Engineer: The target is the glycerol operon regulatory protein from Pseudomonadota: MATRPSSGKRNADHTPAPPPRRRGIQSIEVGGKILLALLEHSSALPLGALAKAAGMSGANAHAYLVSYGNLGLVRQDPNTGEYELGPLALQLGLAALHRLDPIKIAVPMTREFAERTGQTIAIAVLGNLGPVIVHLHESNYPIHVNMRTGTVMSLTNTATGKVFAALLPPKKIESLLHEDHLRLGSVPSLGKTEKFERTLREVRQRGIARAVGDPIPGINGLSAPVFDSNGNVVLVITAIGAAGVFDVRWTSPLIDDLKRCADAISAELGWQNRDVRATRQG

The starting minibinder is: MKLEELLEILRAEGDPETAENTVNFFRMLAAEGRFPPEAREEVERFIEEFERLLRKYKASGGSEEAFREIQRIQAEFYVFASRQLGGIPYPV

Modelled complex:
Amino acid sequence: MATRPSSGKRNADHTPAPPPRRRGIQSIEVGGKILLALLEHSSALPLGALAKAAGMSGANAHAYLVSYGNLGLVRQDPNTGEYELGPLALQLGLAALHRLDPIKIAVPMTREFAERTGQTIAIAVLGNLGPVIVHLHESNYPIHVNMRTGTVMSLTNTATGKVFAALLPPKKIESLLHEDHLRLGSVPSLGKTEKFERTLREVRQRGIARAVGDPIPGINGLSAPVFDSNGNVVLVITAIGAAGVFDVRWTSPLIDDLKRCADAISAELGWQNRDVRATRQG
Amino acid sequence: MKLEELLEILRAEGDPETAENTVNFFRMLAAEGRFPPEAREEVERFIEEFERLLRKYKASGGSEEAFREIQRIQAEFYVFASRQLGGIPYPV
């Protein structure tokens, strides 16, 4: 008579497995759940609560916490006995933050977008006088993106500029709009008009800006913000294409595609997606 | 998509509200030296004619005939600019 445990659960649980991952050290991955639990909580935790949050027994959690304590990744408050992230965790976080390069992170992700959608996509940063394109993935469309060292794009007449104008602090926007008006000469200053303010409110509400046949009739643009860990806009990504094949209606799947690309870049920068609209810095 | 197909789309598009933005963008490109030196005089002639037609359009109170003149000069300039720059220039 067989005394082996029933294998019925394994047969019932058989689903297509994801591709095999590279082998690692399992104890490091299992113990990492403690660090993730501490990351997700705003306060120090006693052993029992921490073990529960990490999905392990108190005895197992304690063993990992001893090792993390020896490294300084975790500390135990001597008065309360509770655990929190330690000084090595702070040092690792600061080192990583100081080495982040938003453009370097954004380039491969915007390339993936361009290759999958067939559309041109650009990366912009805010320069001292306004938005500047710093990287471009060209499509097979014969559209020449005006990108040159020192070229500053309009805050009012581009989808890229509208995203920055919607999300930057009001005093900074006032200064940049003044520079934009002076630099562009006869271009009407639209920075204080009710139409422009409605546009900025829509950008904040939707998390994306459009340029519909403007300034070049028949070419459309979509722009989405990228945020750092503090919730500040640090890049804008903009996709463009011809009106007949680049659908910018609010129901278009391209809108969701671009927003997901921007959000993925933001996540790599440490942004915690509690609100897809950035807090305007004032 | 080929340049001629894009140019056909652009010829079919446009409205009076964006025409001033279009000419201001081309003026900016010229001022930034984006066109080859041998093209600069012709670029300036296009832009001056575009600006003249915009003033004519505004003075007419928005006549259809004046706007069709703007559409014509836009289409001619798109062809010219695309040949000089290797594609339709666009600010993102």

Analyst: Every structure and effect here comes from a computed model of the interface, not from measurement.

Engineer: Up, down, or flat: how does the binder replacement L3K affect predicted binding?

Analyst: Down, sharply. In the starting design, our baseline, L3 in helix 1 rests against the target's P142. With lysine, the binder cannot be placed reliably. A charged side chain is probably a poor partner for that nonpolar proline ring.

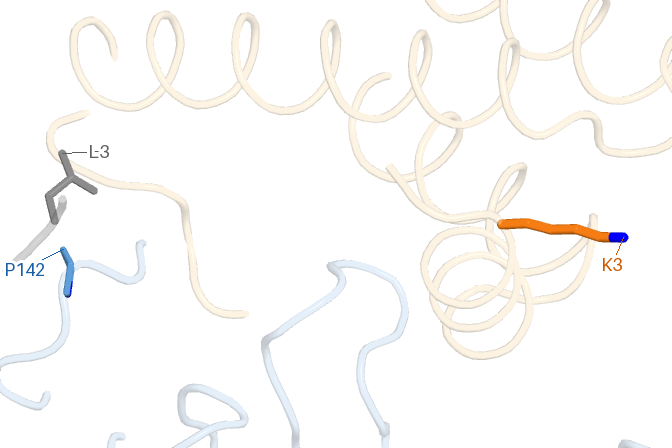
L3K beside target P142, with the old side chain gray, the new one orange and target residues blue. These views use one predicted model apiece and draw its polar contacts as dashes; the description keeps to bonds found in a majority of the models.

Engineer: Is the predicted effect of T22V on affinity positive, negative, or null?

Analyst: Strongly negative. T22 in helix 2 hydrogen-bonds to the backbone of target P215, and the variant has no dependable binding mode. Valine is about the same size but lacks the hydroxyl, which suggests that this bond matters.

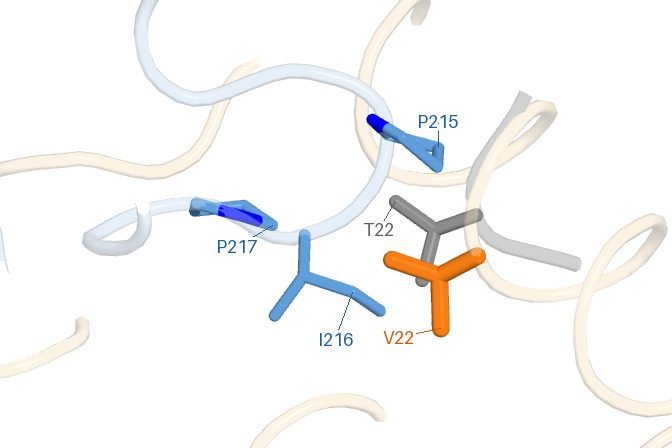
T22V overlaid on the baseline pose, with target P215, I216 and P217.

Engineer: Does T18F reduce how well the binder is expected to hold onto the target?

Analyst: Yes, the predicted hold is greatly reduced. T18 in helix 2 lies against target D214, and with phenylalanine the binder's placement becomes uncertain. A bulky, nonpolar ring may not fit beside that acidic residue.

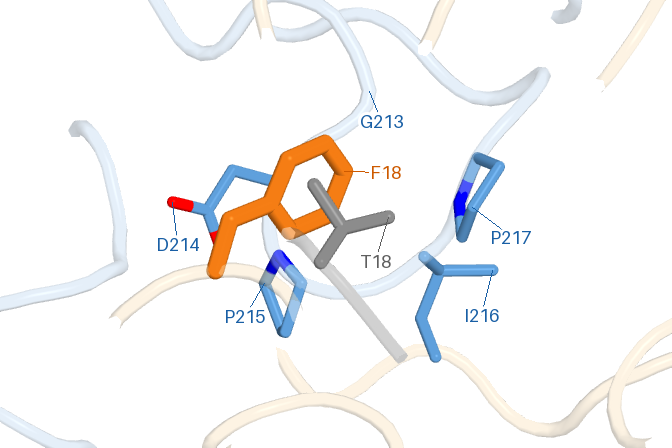
T18F with the target stretch from G213 to P217.

Engineer: Does the F26D variant lose affinity?

Analyst: Yes, it loses a great deal of predicted affinity. F26 in helix 2 is one of several binder side chains gathered around target I216. Aspartate yields no convincing complex, plausibly because it puts a charge into a hydrophobic cluster.

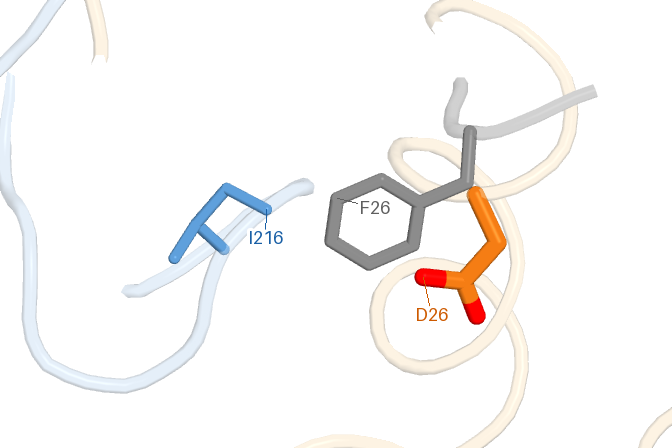
F26D overlaid on the baseline pose, with target I216.

Engineer: How does E13A look for binding?

Analyst: Very poor; modelled binding deteriorates badly. E13 in helix 1 leans on target P217 and G218, and the alanine variant has no reliable pose. The glutamate forms no salt bridge with the target, so the problem may be alanine's shorter reach.

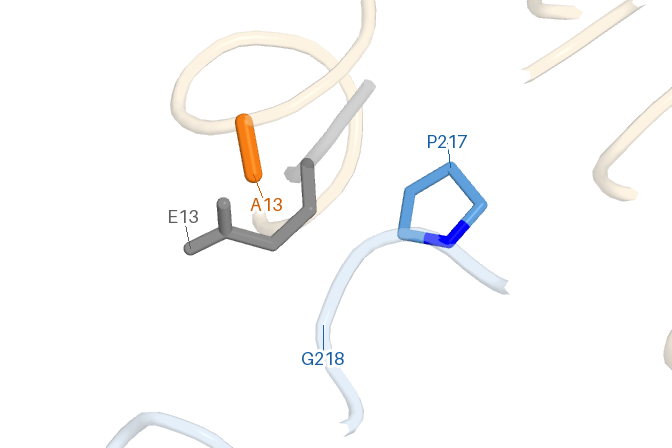
E13A overlaid on the baseline pose, with target P217 and G218.

Engineer: Does L29S send predicted binding up, down, or leave it flat?

Analyst: Down. L29 in helix 2 touches target N146, whereas serine makes no lasting contact, probably because it is too short. Elsewhere, binder L10 picks up target P217 and binder L85 picks up N146, while binder M1 leaves target Y141, A242 and V245.

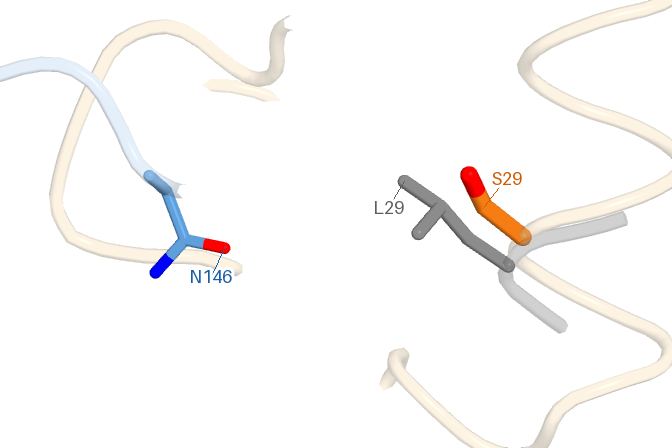
L29S with target N146.

Engineer: Is the computed effect of L85R positive, negative, or null?

Analyst: Negative, by a wide margin. L85 in helix 4 sits against target H144, and arginine leaves the complex poorly defined. Its length and charge may both be unwelcome where a compact nonpolar group meets the histidine.

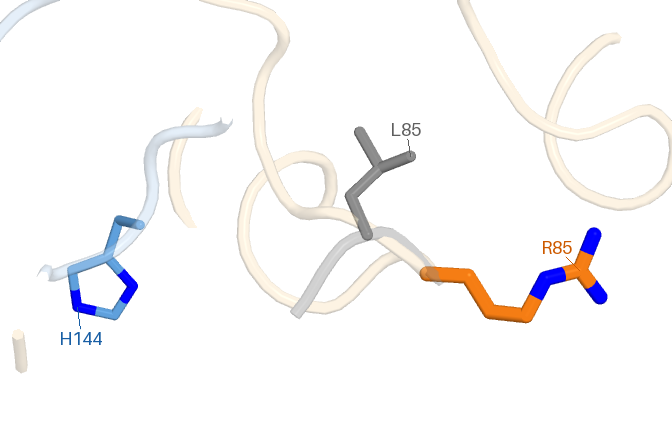
L85R with target H144.

Engineer: Does E32W loosen the binder's hold?

Analyst: Yes, the predicted hold is much weaker. E32 in helix 2 has a backbone-mediated hydrogen bond with target R148, and the variant finds no trustworthy pose. That bond alone doesn't explain the result. Tryptophan may crowd the site, or a negative charge near the arginine may be useful.

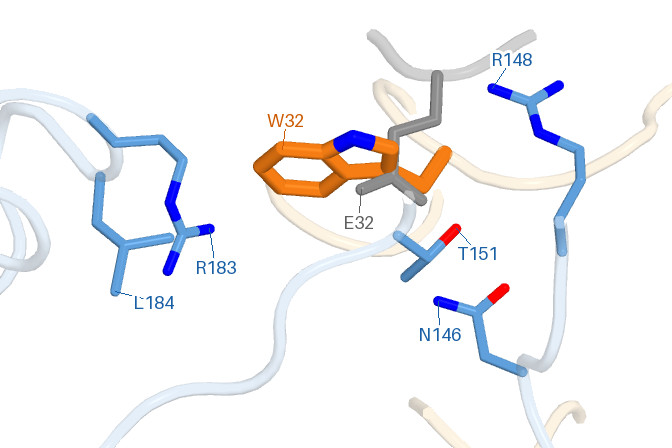
E32W overlaid on the baseline pose, with target residues including N146, R148 and R183.

Engineer: Does the K2L variant lose affinity?

Analyst: Yes, predicted affinity is lost. K2, in the binder's opening loop, only grazes target P142, and leucine has no stable contact. The binder shifts: its L10 reaches target P217, its I88 gains a backbone hydrogen bond with target N146, and M1 loses its contacts. These changes offer no clear cause.

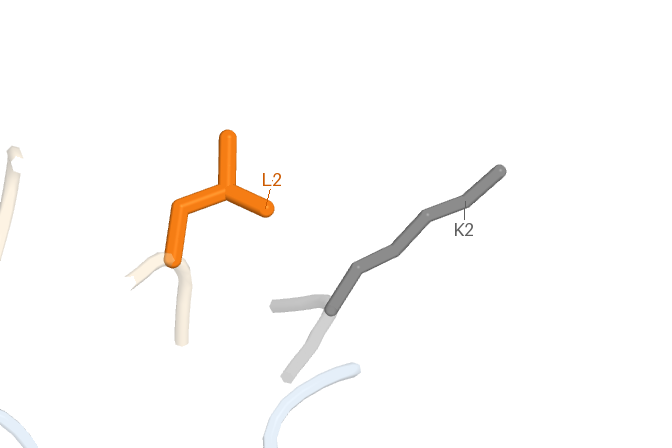
K2L with the old binder overlaid on the new pose and no target residue near enough to draw.

Engineer: How does L6I look for binding?

Analyst: Promising: predicted binding improves, and this variant becomes the baseline. L6 in helix 1 touches target P142, while isoleucine has no consistent target contact. However, binder I9 now meets target G218, L10 meets target P217, and binder Y78 hydrogen-bonds to the P217 backbone. Isoleucine's different branching may help its neighbours settle against that loop.

M1 again loses its contacts. Both that loss and the L10 gain also occur with L29S and K2L, so the I9 and Y78 contacts are the likelier explanation.

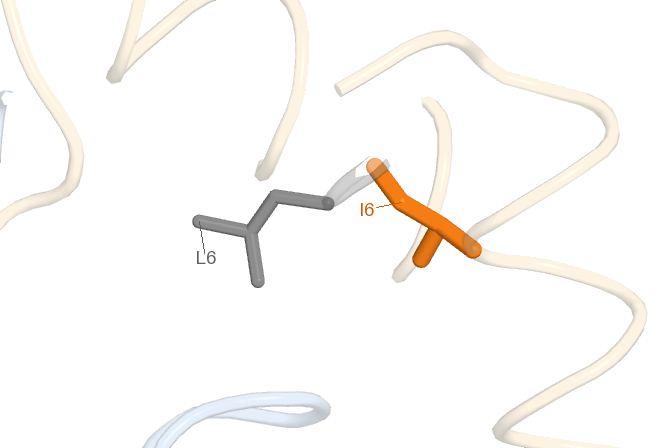
L6I with the old binder overlaid on the new pose and no target residue near enough to draw.

Engineer: Up, down, or flat: what does adding R34W do to predicted binding?

Analyst: Down. R34, in a binder loop, touches target N146 and R148, bringing like charges close. Tryptophan removes that repulsion, keeps both contacts, and adds target M147 and T151 plus a backbone hydrogen bond with R148. The contacts don't explain the decline, and they show that touching more of the target need not improve a design.

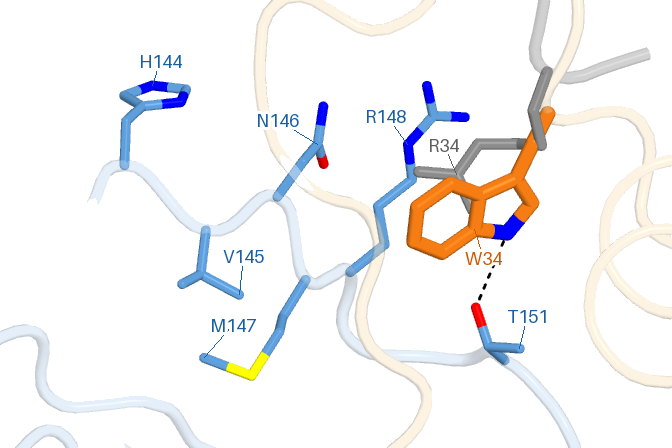
R34W with target residues including N146, M147, R148 and T151.

Engineer: Is the expected effect of I9Y on affinity positive, negative, or null?

Analyst: Negative. Either side chain at this helix 1 position lies against target P217 and G218. With tyrosine, though, binder Y78 loses its bond to P217 and binder I88 leaves target I219, although binder V92 gains target A122. The larger ring may disturb the fit nearby, which is consistent with the Y78 bond being useful.

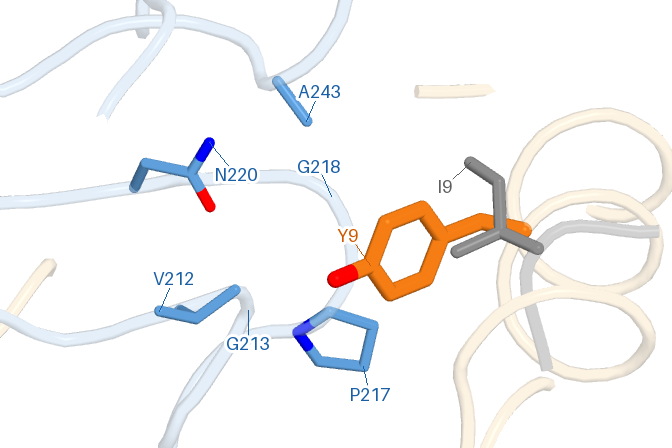
I9Y with target residues including P217 and G218.

Engineer: Does P91G reduce the binder's hold?

Analyst: Yes, the modelled hold drops steeply. P91 in the binder's tail nestles against target T158 and P215. Glycine merely brushes those residues, along with M153 and I216, and binder V92 trades target I133 for I240. Removing the proline ring probably costs both packing and tail rigidity.

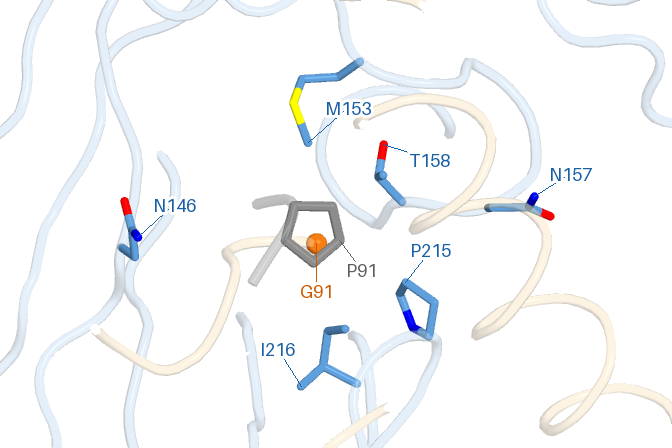
P91G with target residues including M153, T158, P215 and I216.

Engineer: Does the Y90H variant lose affinity?

Analyst: No, it gains predicted affinity and becomes the baseline. At this tail position, histidine keeps tyrosine's packing against target I216, I219 and I240 and its backbone pairing with H144. It gives up contact with target I143 and the backbone bond with N146. Meanwhile, binder N24 reaches target V187, and binder R34 stops pressing against target R148, though their charges remain close. The smaller ring may seat more easily, but the contacts leave the cause open.

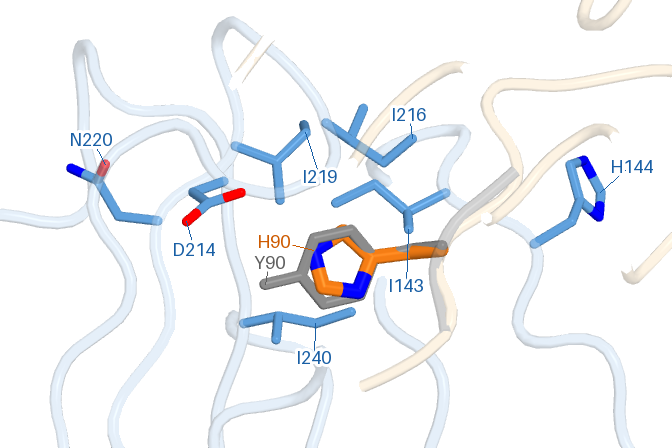
Y90H with target residues including H144, I216, I219 and I240.

Engineer: Which design comes out best overall?

Analyst: L6I+Y90H, which has a confidently modelled interface and is predicted to bind far better than the start: MKLEEILEILRAEGDPETAENTVNFFRMLAAEGRFPPEAREEVERFIEEFERLLRKYKASGGSEEAFREIQRIQAEFYVFASRQLGGIPHPV

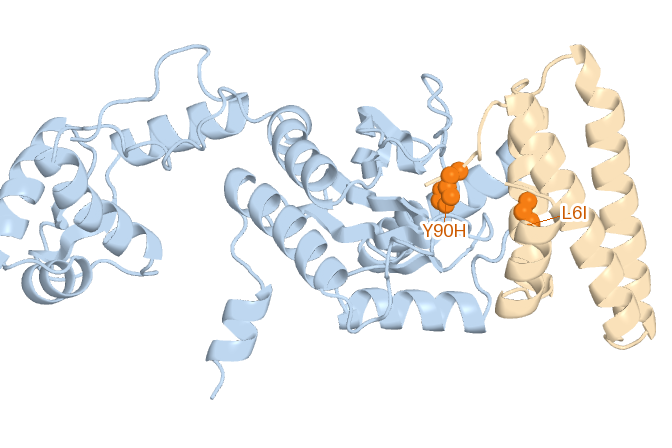
The whole final complex, with the target pale blue, the binder pale orange and the L6I+Y90H side chains as orange spheres.

Engineer: What does this target want from a binder?

Analyst: The predictions favor a close fit around the target loop from D214 to I219. On the binder, that means a small residue like T18 against target D214, a hydroxyl at position 22 for the P215 backbone, and a hydrophobic ring at 26 against I216. They also favor isoleucine at binder positions 6 and 9, a combination in which Y78 bonds to the target's P217 backbone.

The binder's tail appears to be the other anchor. Its I88 and H90 pair with the target backbone at P142 and H144, and its V92 sits among target I133, V145, M153 and T238. Here the predictions prefer histidine to tyrosine at 90, and strongly prefer rigid proline to glycine at 91.

They disfavor charges in place of the binder's L3, F26 or L85, shortening E13 or L29, leucine at position 2, and bulky aromatics at 9, 18, 32 or 34, even where the ring adds contacts.